The binder covers a surface made of helices and loops on a phosphoribosyltransferase domain-containing protein from Bacillota. Acidic side chains lie beside aromatic and small residues across this site.

Target sequence: MSFLESLASLLFPPRCAFCGKPGVHGVCSECEKALPYCKTPLHERAEIGACLAPLKYEGIVREALLSYKFHASQSRCTGFGDVLAQAAAEHFGGEFDLVTYVPVSKKRKQERGYDQSYLLARETCRHWSVAPETLLQKTKDNVAQSSLSSREERQKNVVGAYVAVNEDKIKGQRILLIDDILTTGATLREAARVLREAGAEKVICATLAAADED

Starting binder, 70 residues: QKKLTKRHLKFRHKALQLFQKFQKLLREELRKAFSSNSGLSRREKRKIYRKLYKKAYKEYKKEKKKLKKE

Modelled complex:
């Protein structure tokens, strides 16, 4: 660790991913005891199969992910990556060749100063000494979701939201697709469809947390 | 771009094989440890994960270094 890195750690200490406690690399012991792990971390979703989500989207997890989207520090994402990497090793080890993520829009990235899905993927991939690949781009024409009046219109609004990029890296590959939260799976389904149409052998999905629909 | 040499493509293929070997080994060791010890807490599972990860990752790094020497 260089002198500059040591000084930066004193001024901007790493923080617990879930509570933000300073001086913590990853997850503090109190949060480790409190994390709401799913009993069954593989969640079936139409067209994308079993999606890995180790945590329930509630309590300290919900608060941390909401805070992360709007007030993120990079150090908090380290603990998210630790949790997801362990779950992926246990449930998906050997099942994928490369890792990608569901990108945020250019507007959201500018508003926040970062792409939170990229950061989660990077911190997960750090455990394997690989980098996530950028294989998707969000299209520049974002339709306002708030103007849609039906569930059917809201589900259809994600169609065409993504295009494949770097397609030579997609062809024939088994891809782990990372996002932060699993809800209905609509975003993952569309992103996975785009990757499969670009030639992916298969796409498996992982998120940090799943929202309980019931 | 796609005119990269056969040597570069062979290296990428071998690196992928090492990545897969590492991930499969780690998964197998985790499954053995977790199936042998029913009732493990999440803290205990994470401790086992860290130990098995470090061991498998060390071998993976060693093999990657050998591959780069070719």
């Amino acid at each position: 660790m260089s002198f500059l890195e040591s000084l930066a750690s004193l001024l901007f200490p790493p923080r617990c991913a879930f509570c933000g406690k300073p001086g913590v690399h990853g997850v503090c012991s109190e949060c480790e005891k409190a994390l709401p792990y799913c009993k069954t971390p593989l969640h079936e979703r139409a067209e994308i199969g079993a999606c890995l989500a180790p945590l329930k989207y509630e309590g300290i997890v919900r608060e941390a992910l909401l805070s992360y989207k709007f007030h993120a520090s990079q150090s908090r994402c380290t603990g998210f990556g630790d949790v997801l990497a362990q779950a992926a090793a246990e449930h998906f080890g050997g099942e994928f060749d490369l890792v990608t993520y569901v990108p945020v829009s250019k507007k959201r990235k500018q508003e926040r100063g970062y792409d939170q899905s990229y950061l989660l993927a990077r911190e997960t991939c750090r455990h394997w000494s690989v980098a996530p690949e950028t294989l998707l781009q969000k299209t520049k024409d974002n339709v306002a979701q708030s103007s849609l009046s039906s569930r059917e219109e809201r589900q259809k609004n994600v169609v065409g939201a993504y295009v494949a990029v770097n397609e030579d890296k997609i062809k024939g590959q088994r891809i782990l697709l990372i996002d932060d939260i699993l809800t209905t799976g609509a975003t993952l389904r569309e992103a996975a469809r785009v990757l499969r149409e670009a030639g992916a052998e298969k796409v498996i999905c992982a998120t940090l947390a799943a929202a309980d629909e019931d | 771009q796609k005119k990269l040499t056969k040597r570069h493509l062979k290296f990428r293929h071998k690196a992928l094989q090492l990545f897969q070997k590492f991930q499969k080994l780690l998964r197998e060791e985790l499954r053995k440890a977790f199936s042998s010890n029913s009732g493990l807490s999440r803290r205990e599972k994470r401790k086992i994960y860290r130990k098995l990860y470090k061991k498998a990752y060390k071998e993976y790094k060693k093999e990657k270094k050998k591959l780069k020497k070719e």

The binder's first helix lies along target residues 89–97 and Trp128, while its second reaches from Glu32 to Ser129. All structures and binding effects here are computed estimates that await experimental testing.

## Candidate 1

Phe19Leu + Leu26Phe + Arg31His + Tyr57Phe sharply decreases predicted affinity. No reliable bound arrangement emerges, and the starting design stays. Leu19 shrinks a side chain nestled against target Phe96, Asp97, Trp128 and Val130, while Phe57 lacks the hydroxyl for hydrogen bonding to target Ser129. Individual effects cannot be separated.

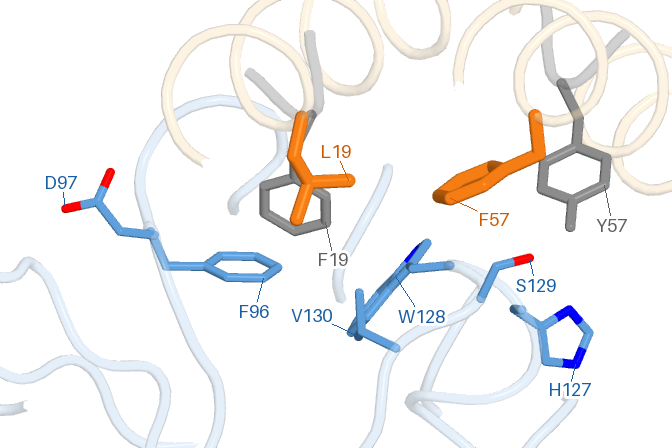
Phe19Leu and Tyr57Phe near target Phe96, Trp128 and Ser129, with old side chains gray, new ones orange and target residues blue. Throughout, dashed lines are the polar contacts of just the one model drawn; a bond that most other predictions lack is treated as absent in the text.

## Candidate 2

Gln20His strengthens predicted binding and is carried forward. Like glutamine, histidine can donate and accept hydrogen bonds, and it keeps those to the target's Asp97, Arg174 and Phe96 backbone. These unchanged contacts do not explain the gain.

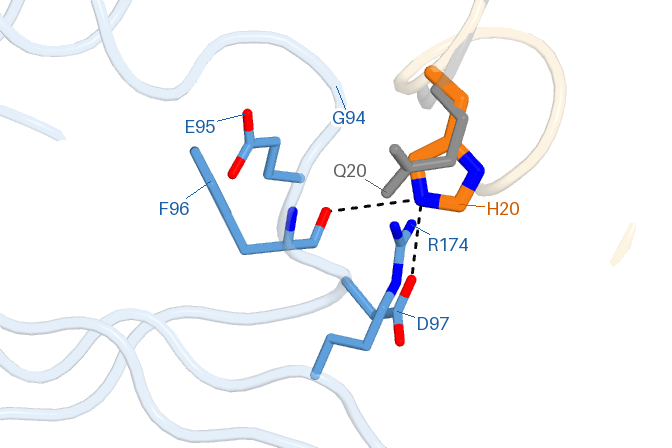
Gln20His near target Phe96, Asp97 and Arg174.

## Candidate 3

With Arg42His, predicted affinity increases, giving a new running best. Both residues rest against target Tyr37. A ring may suit that aromatic neighbor, but the contacts offer no clear reason, and binder Arg43 now approaches the similarly charged target Lys33.

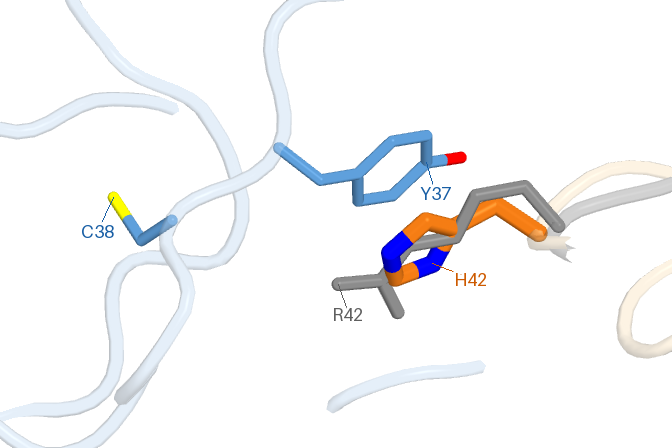
Arg42His beside target Tyr37 and Cys38.

## Candidate 4

Gln23Met scores level with the running best and is not kept. The flexible, nonpolar methionine retains contact with target Gly93 and Trp128 and adds Ala89 and Phe96. Binder His20 loses its hydrogen bond to the target's Phe96 backbone, possibly offsetting the extra packing.

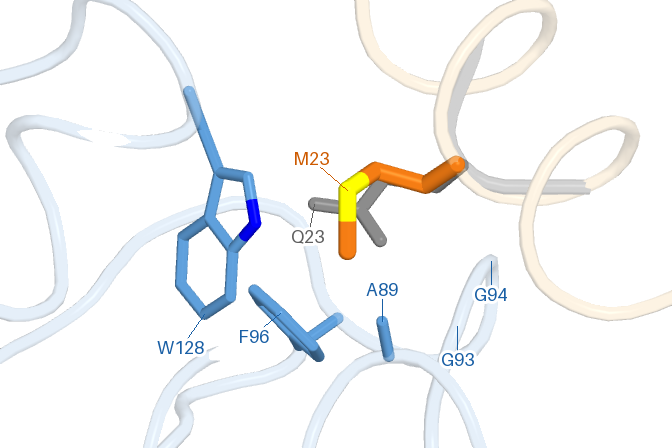
Gln23Met among target Ala89, Gly93, Phe96 and Trp128.

## Candidate 5

Phe22Arg + Leu30Gln + Arg46Gln + Tyr49Phe is far less likely to bind, by the model, and is discarded. No dependable complex is predicted. Polar side chains replace nonpolar ones against target Trp128, Ala89 and Glu90. The mutations also remove the charge pairing with target Glu32 and the hydroxyl bonding to target His127. Any of these could contribute.

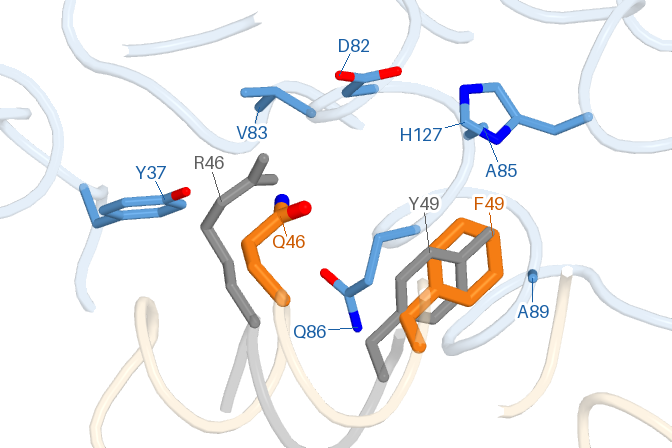
Arg46Gln and Tyr49Phe near target Asp82, Gln86 and His127.

## Candidate 6

Leu26Phe is expected to reduce affinity and is dropped. The ring still meets target Ala89, but nearby contacts shift: binder Lys24 leaves target Gly94, and binder Leu30 leaves target Glu90. Despite new packing on target His91 and His127, the bulkier residue seems to seat the helix less well.

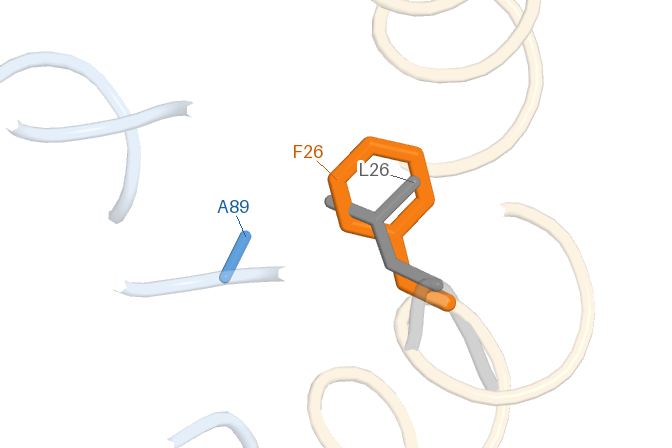
Leu26Phe against target Ala89.

## Candidate 7

Predicted binding is much weaker with Tyr49Asn, so the tyrosine stays. It lies against target Gln86 and hydrogen bonds to target His127. Asparagine is probably too short to do both, and the model finds no convincing placement for this binder.

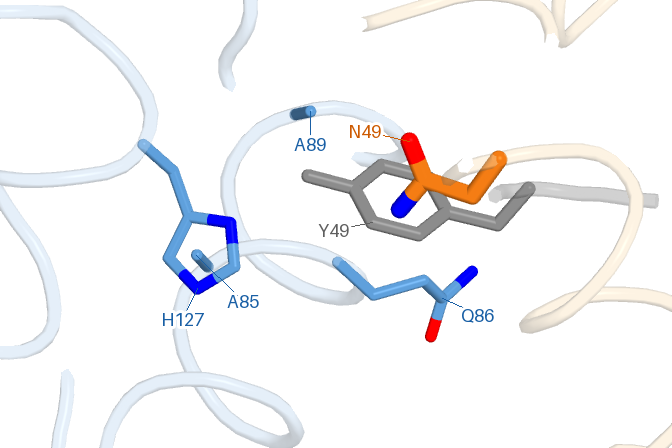
Tyr49Asn near target Gln86 and His127.

## Candidate 8

His20Gln leaves predicted affinity essentially unchanged, and histidine is retained. Glutamine makes the same hydrogen bonds and also touches target Gly94. Because this reversal costs nothing evident with binder His42 present, histidine's advantage in candidate 2 may be small or depend on context.

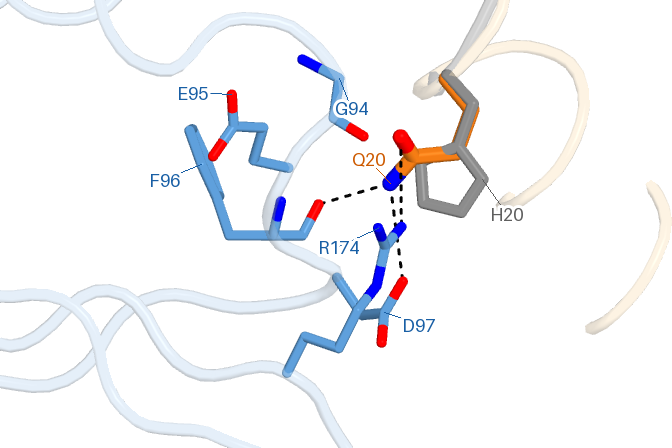
His20Gln near target Gly94, Phe96, Asp97 and Arg174.

## Candidate 9

Leu30Phe scores far below the running best and is rejected. Leucine sits on target Ala89 and Glu90, whereas phenylalanine trades Ala89 for Gln86. Binder Arg46 also loses its hydrogen bond to target Gln86, suggesting that the ring disturbs a spot shared by both binder helices.

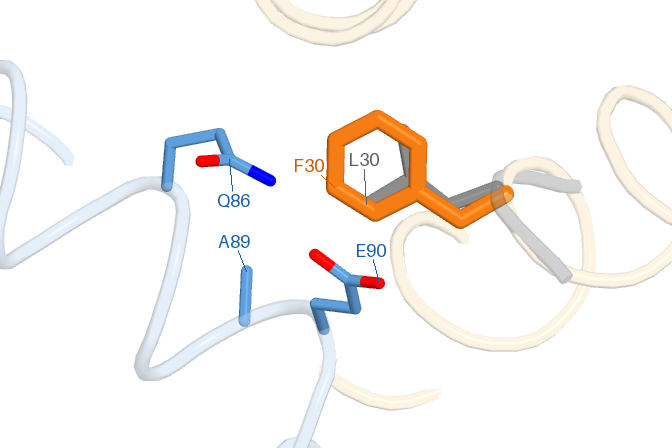
Leu30Phe beside target Gln86, Ala89 and Glu90.

## Candidate 10

Gln23Arg + Arg27His + Arg43Leu + Tyr53Phe weakens predicted binding and is not adopted. Binder Arg23 gains hydrogen bonds to the target backbone at Ala88, Phe92 and Gly93. However, His27 lacks arginine's salt bridge to target Glu95, Phe53 cannot bond to the target's His127 backbone, and His20 loses its bonds to target Phe96 and Arg174. Together these losses may outweigh the gains.

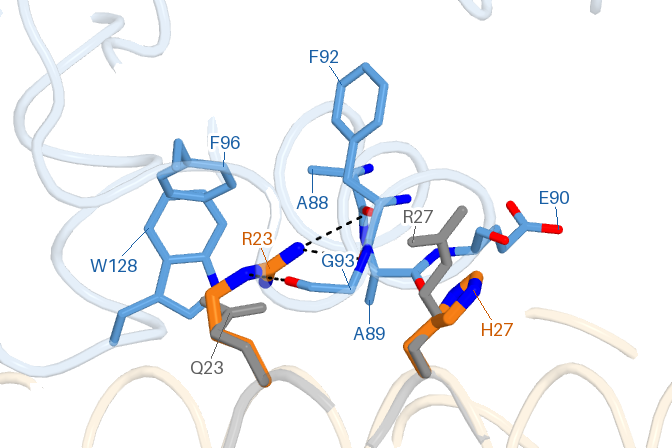
Arg27His and Gln23Arg near target Glu90, Phe92, Gly93 and Trp128.

## Candidate 11

Predicted affinity falls steeply with Phe19Leu + Gln23Ile + Arg43Lys + Lys45Gly, and the running best stands. The binder has no well-defined position on the target. As in candidate 1, it loses the ring against target Phe96, Trp128 and Val130, though neither candidate isolates that mutation. Glycine could also destabilize the second helix.

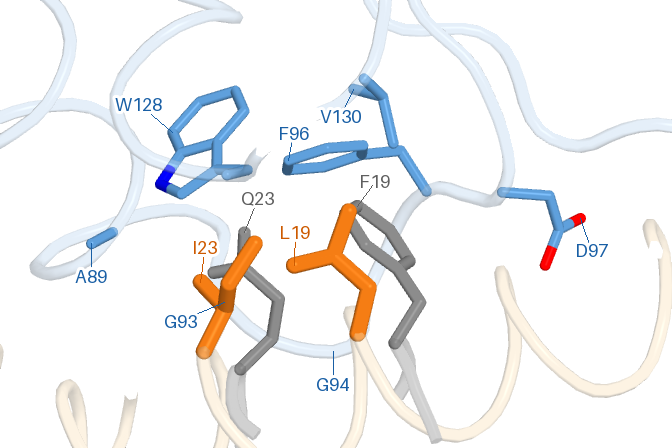
Gln23Ile and Phe19Leu near target Phe96, Trp128 and Val130.

## Candidate 12

Lys24Arg makes no appreciable difference to predicted binding and is left out. Arginine gives up lysine's contact with target Gly94 and approaches the positive charge of target Arg174, while binder Leu30 loses target Glu90. These shifts appear to be tolerated.

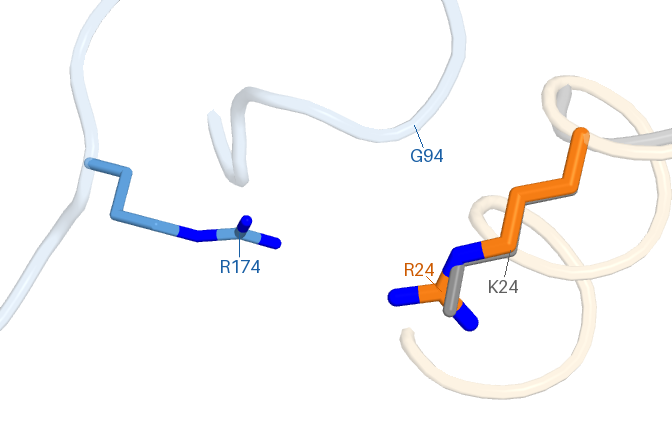
Lys24Arg near target Gly94 and Arg174.

## Candidate 13

Phe22Leu is expected to reduce affinity greatly, so phenylalanine remains. Leucine still touches target Trp128, but the binder's His20, Lys24 and Arg46 lose contacts with the target's Phe96 backbone, Gly94 and Gln86, respectively. The broad aromatic face may help position the binder as a whole.

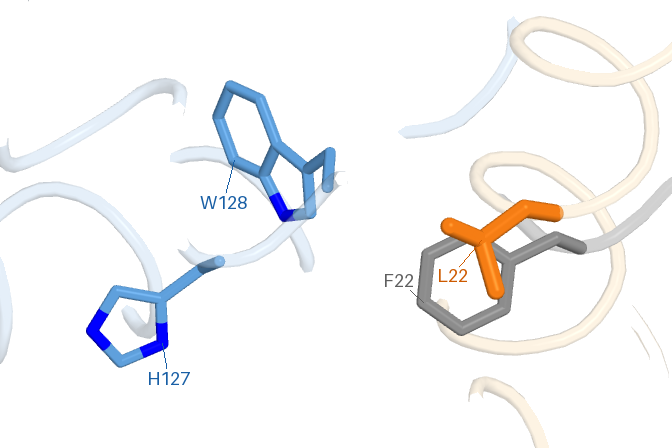
Phe22Leu beside target His127 and Trp128.

## Candidate 14

Lys24Gln scores about the same as the running best, which is kept. Glutamine only grazes target Gly94. Together with candidate 12, this suggests that neither that contact nor a positive charge here matters much.

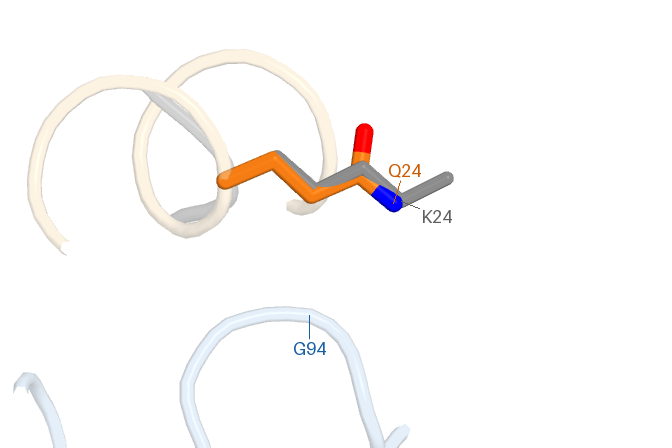
Lys24Gln beside target Gly94.

## Candidate 15

Gln23Met + Arg31Lys + Arg43Tyr + Tyr53His increases predicted affinity, and all four mutations are carried forward. Binder Tyr43 lies against target Glu32 and Lys33, removing a close pair of positive charges, and Arg46 gains a hydrogen bond to the target's Asp82 backbone. His53 preserves the bond to the target's His127 backbone, while Lys31 only brushes target Glu90. Met23 broadens its packing as in candidate 4, where it was neutral alone. Relief of charge repulsion is plausible, but no single mutation can be credited.

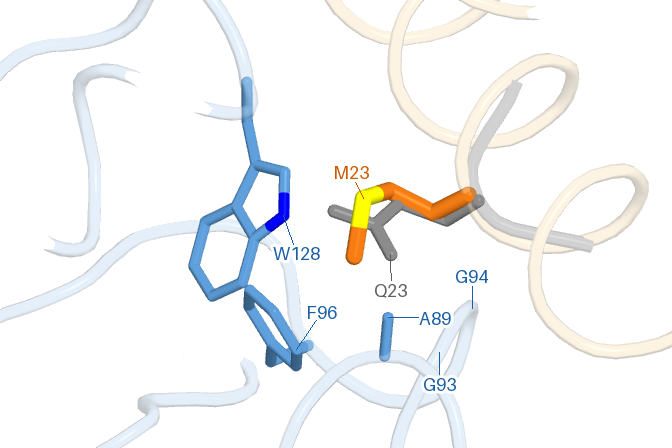
Gln23Met among target Ala89, Gly93, Phe96 and Trp128.

## Candidate 16

Leu16Lys + Phe22Val + Arg50Glu + Lys64Arg makes predicted binding weaker and is set aside. Binder Lys16 adds a hydrogen bond to target Gln173. Meanwhile, Val22 loses target Trp128, Glu50 cannot form arginine's salt bridge with target Glu32, and Arg64 loses the hydrogen bonds to target Ser129. Binder Tyr60 also releases the target's Trp128 backbone. The cost cannot be assigned to one mutation.

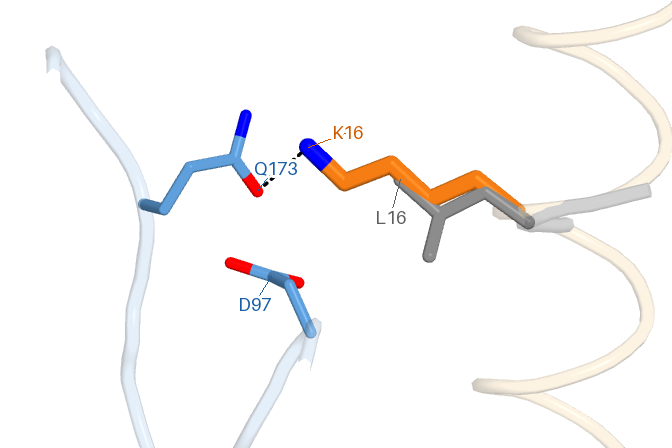
Leu16Lys near target Asp97 and Gln173.

## What the predictions favor

Candidate 15 is the best design overall, with much stronger predicted binding than the start and a confidently modelled interface. It carries Gln20His + Gln23Met + Arg31Lys + Arg42His + Arg43Tyr + Tyr53His.

Final sequence: QKKLTKRHLKFRHKALQLFHKFMKLLREELKKAFSSNSGLSHYEKRKIYRKLHKKAYKEYKKEKKKLKKE

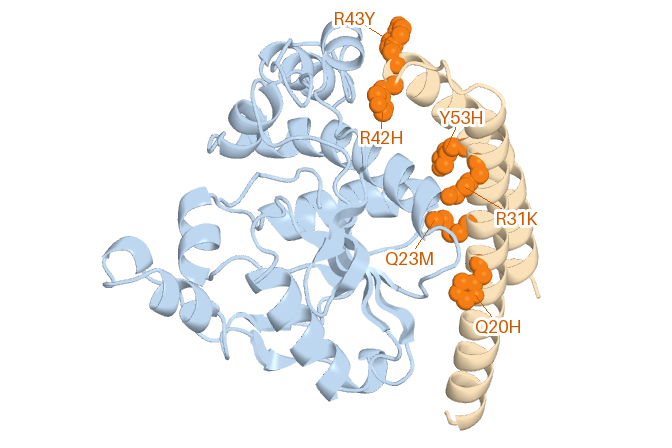
The final complex, with the target pale blue, the binder pale orange and side chains that differ from the start as orange spheres.

On the binder's first helix, the predictions favor phenylalanine at 22 against target Trp128 and leucines at 26 and 30 over target Ala89. Position 20 suits a hydrogen-bonding residue facing target Asp97 and Arg174. Position 23 accepts glutamine or methionine, and 24 is permissive. On the second helix, Tyr49 is favored between target Gln86 and His127, and histidine at 42 beside target Tyr37.

Combined mutations give less direct support for binder Phe19 in the target's aromatic patch, Arg27 facing target Glu95, and Arg46 and Arg50 facing target Glu32. They also suggest an uncharged aromatic residue at 43 and hydrogen bond donors at 53 and 64, toward target His127 and Ser129.

The predictions argue against shrinking binder residues 22 or 49, placing phenylalanine at 26 or 30, or removing the positive charges that meet the target's glutamates.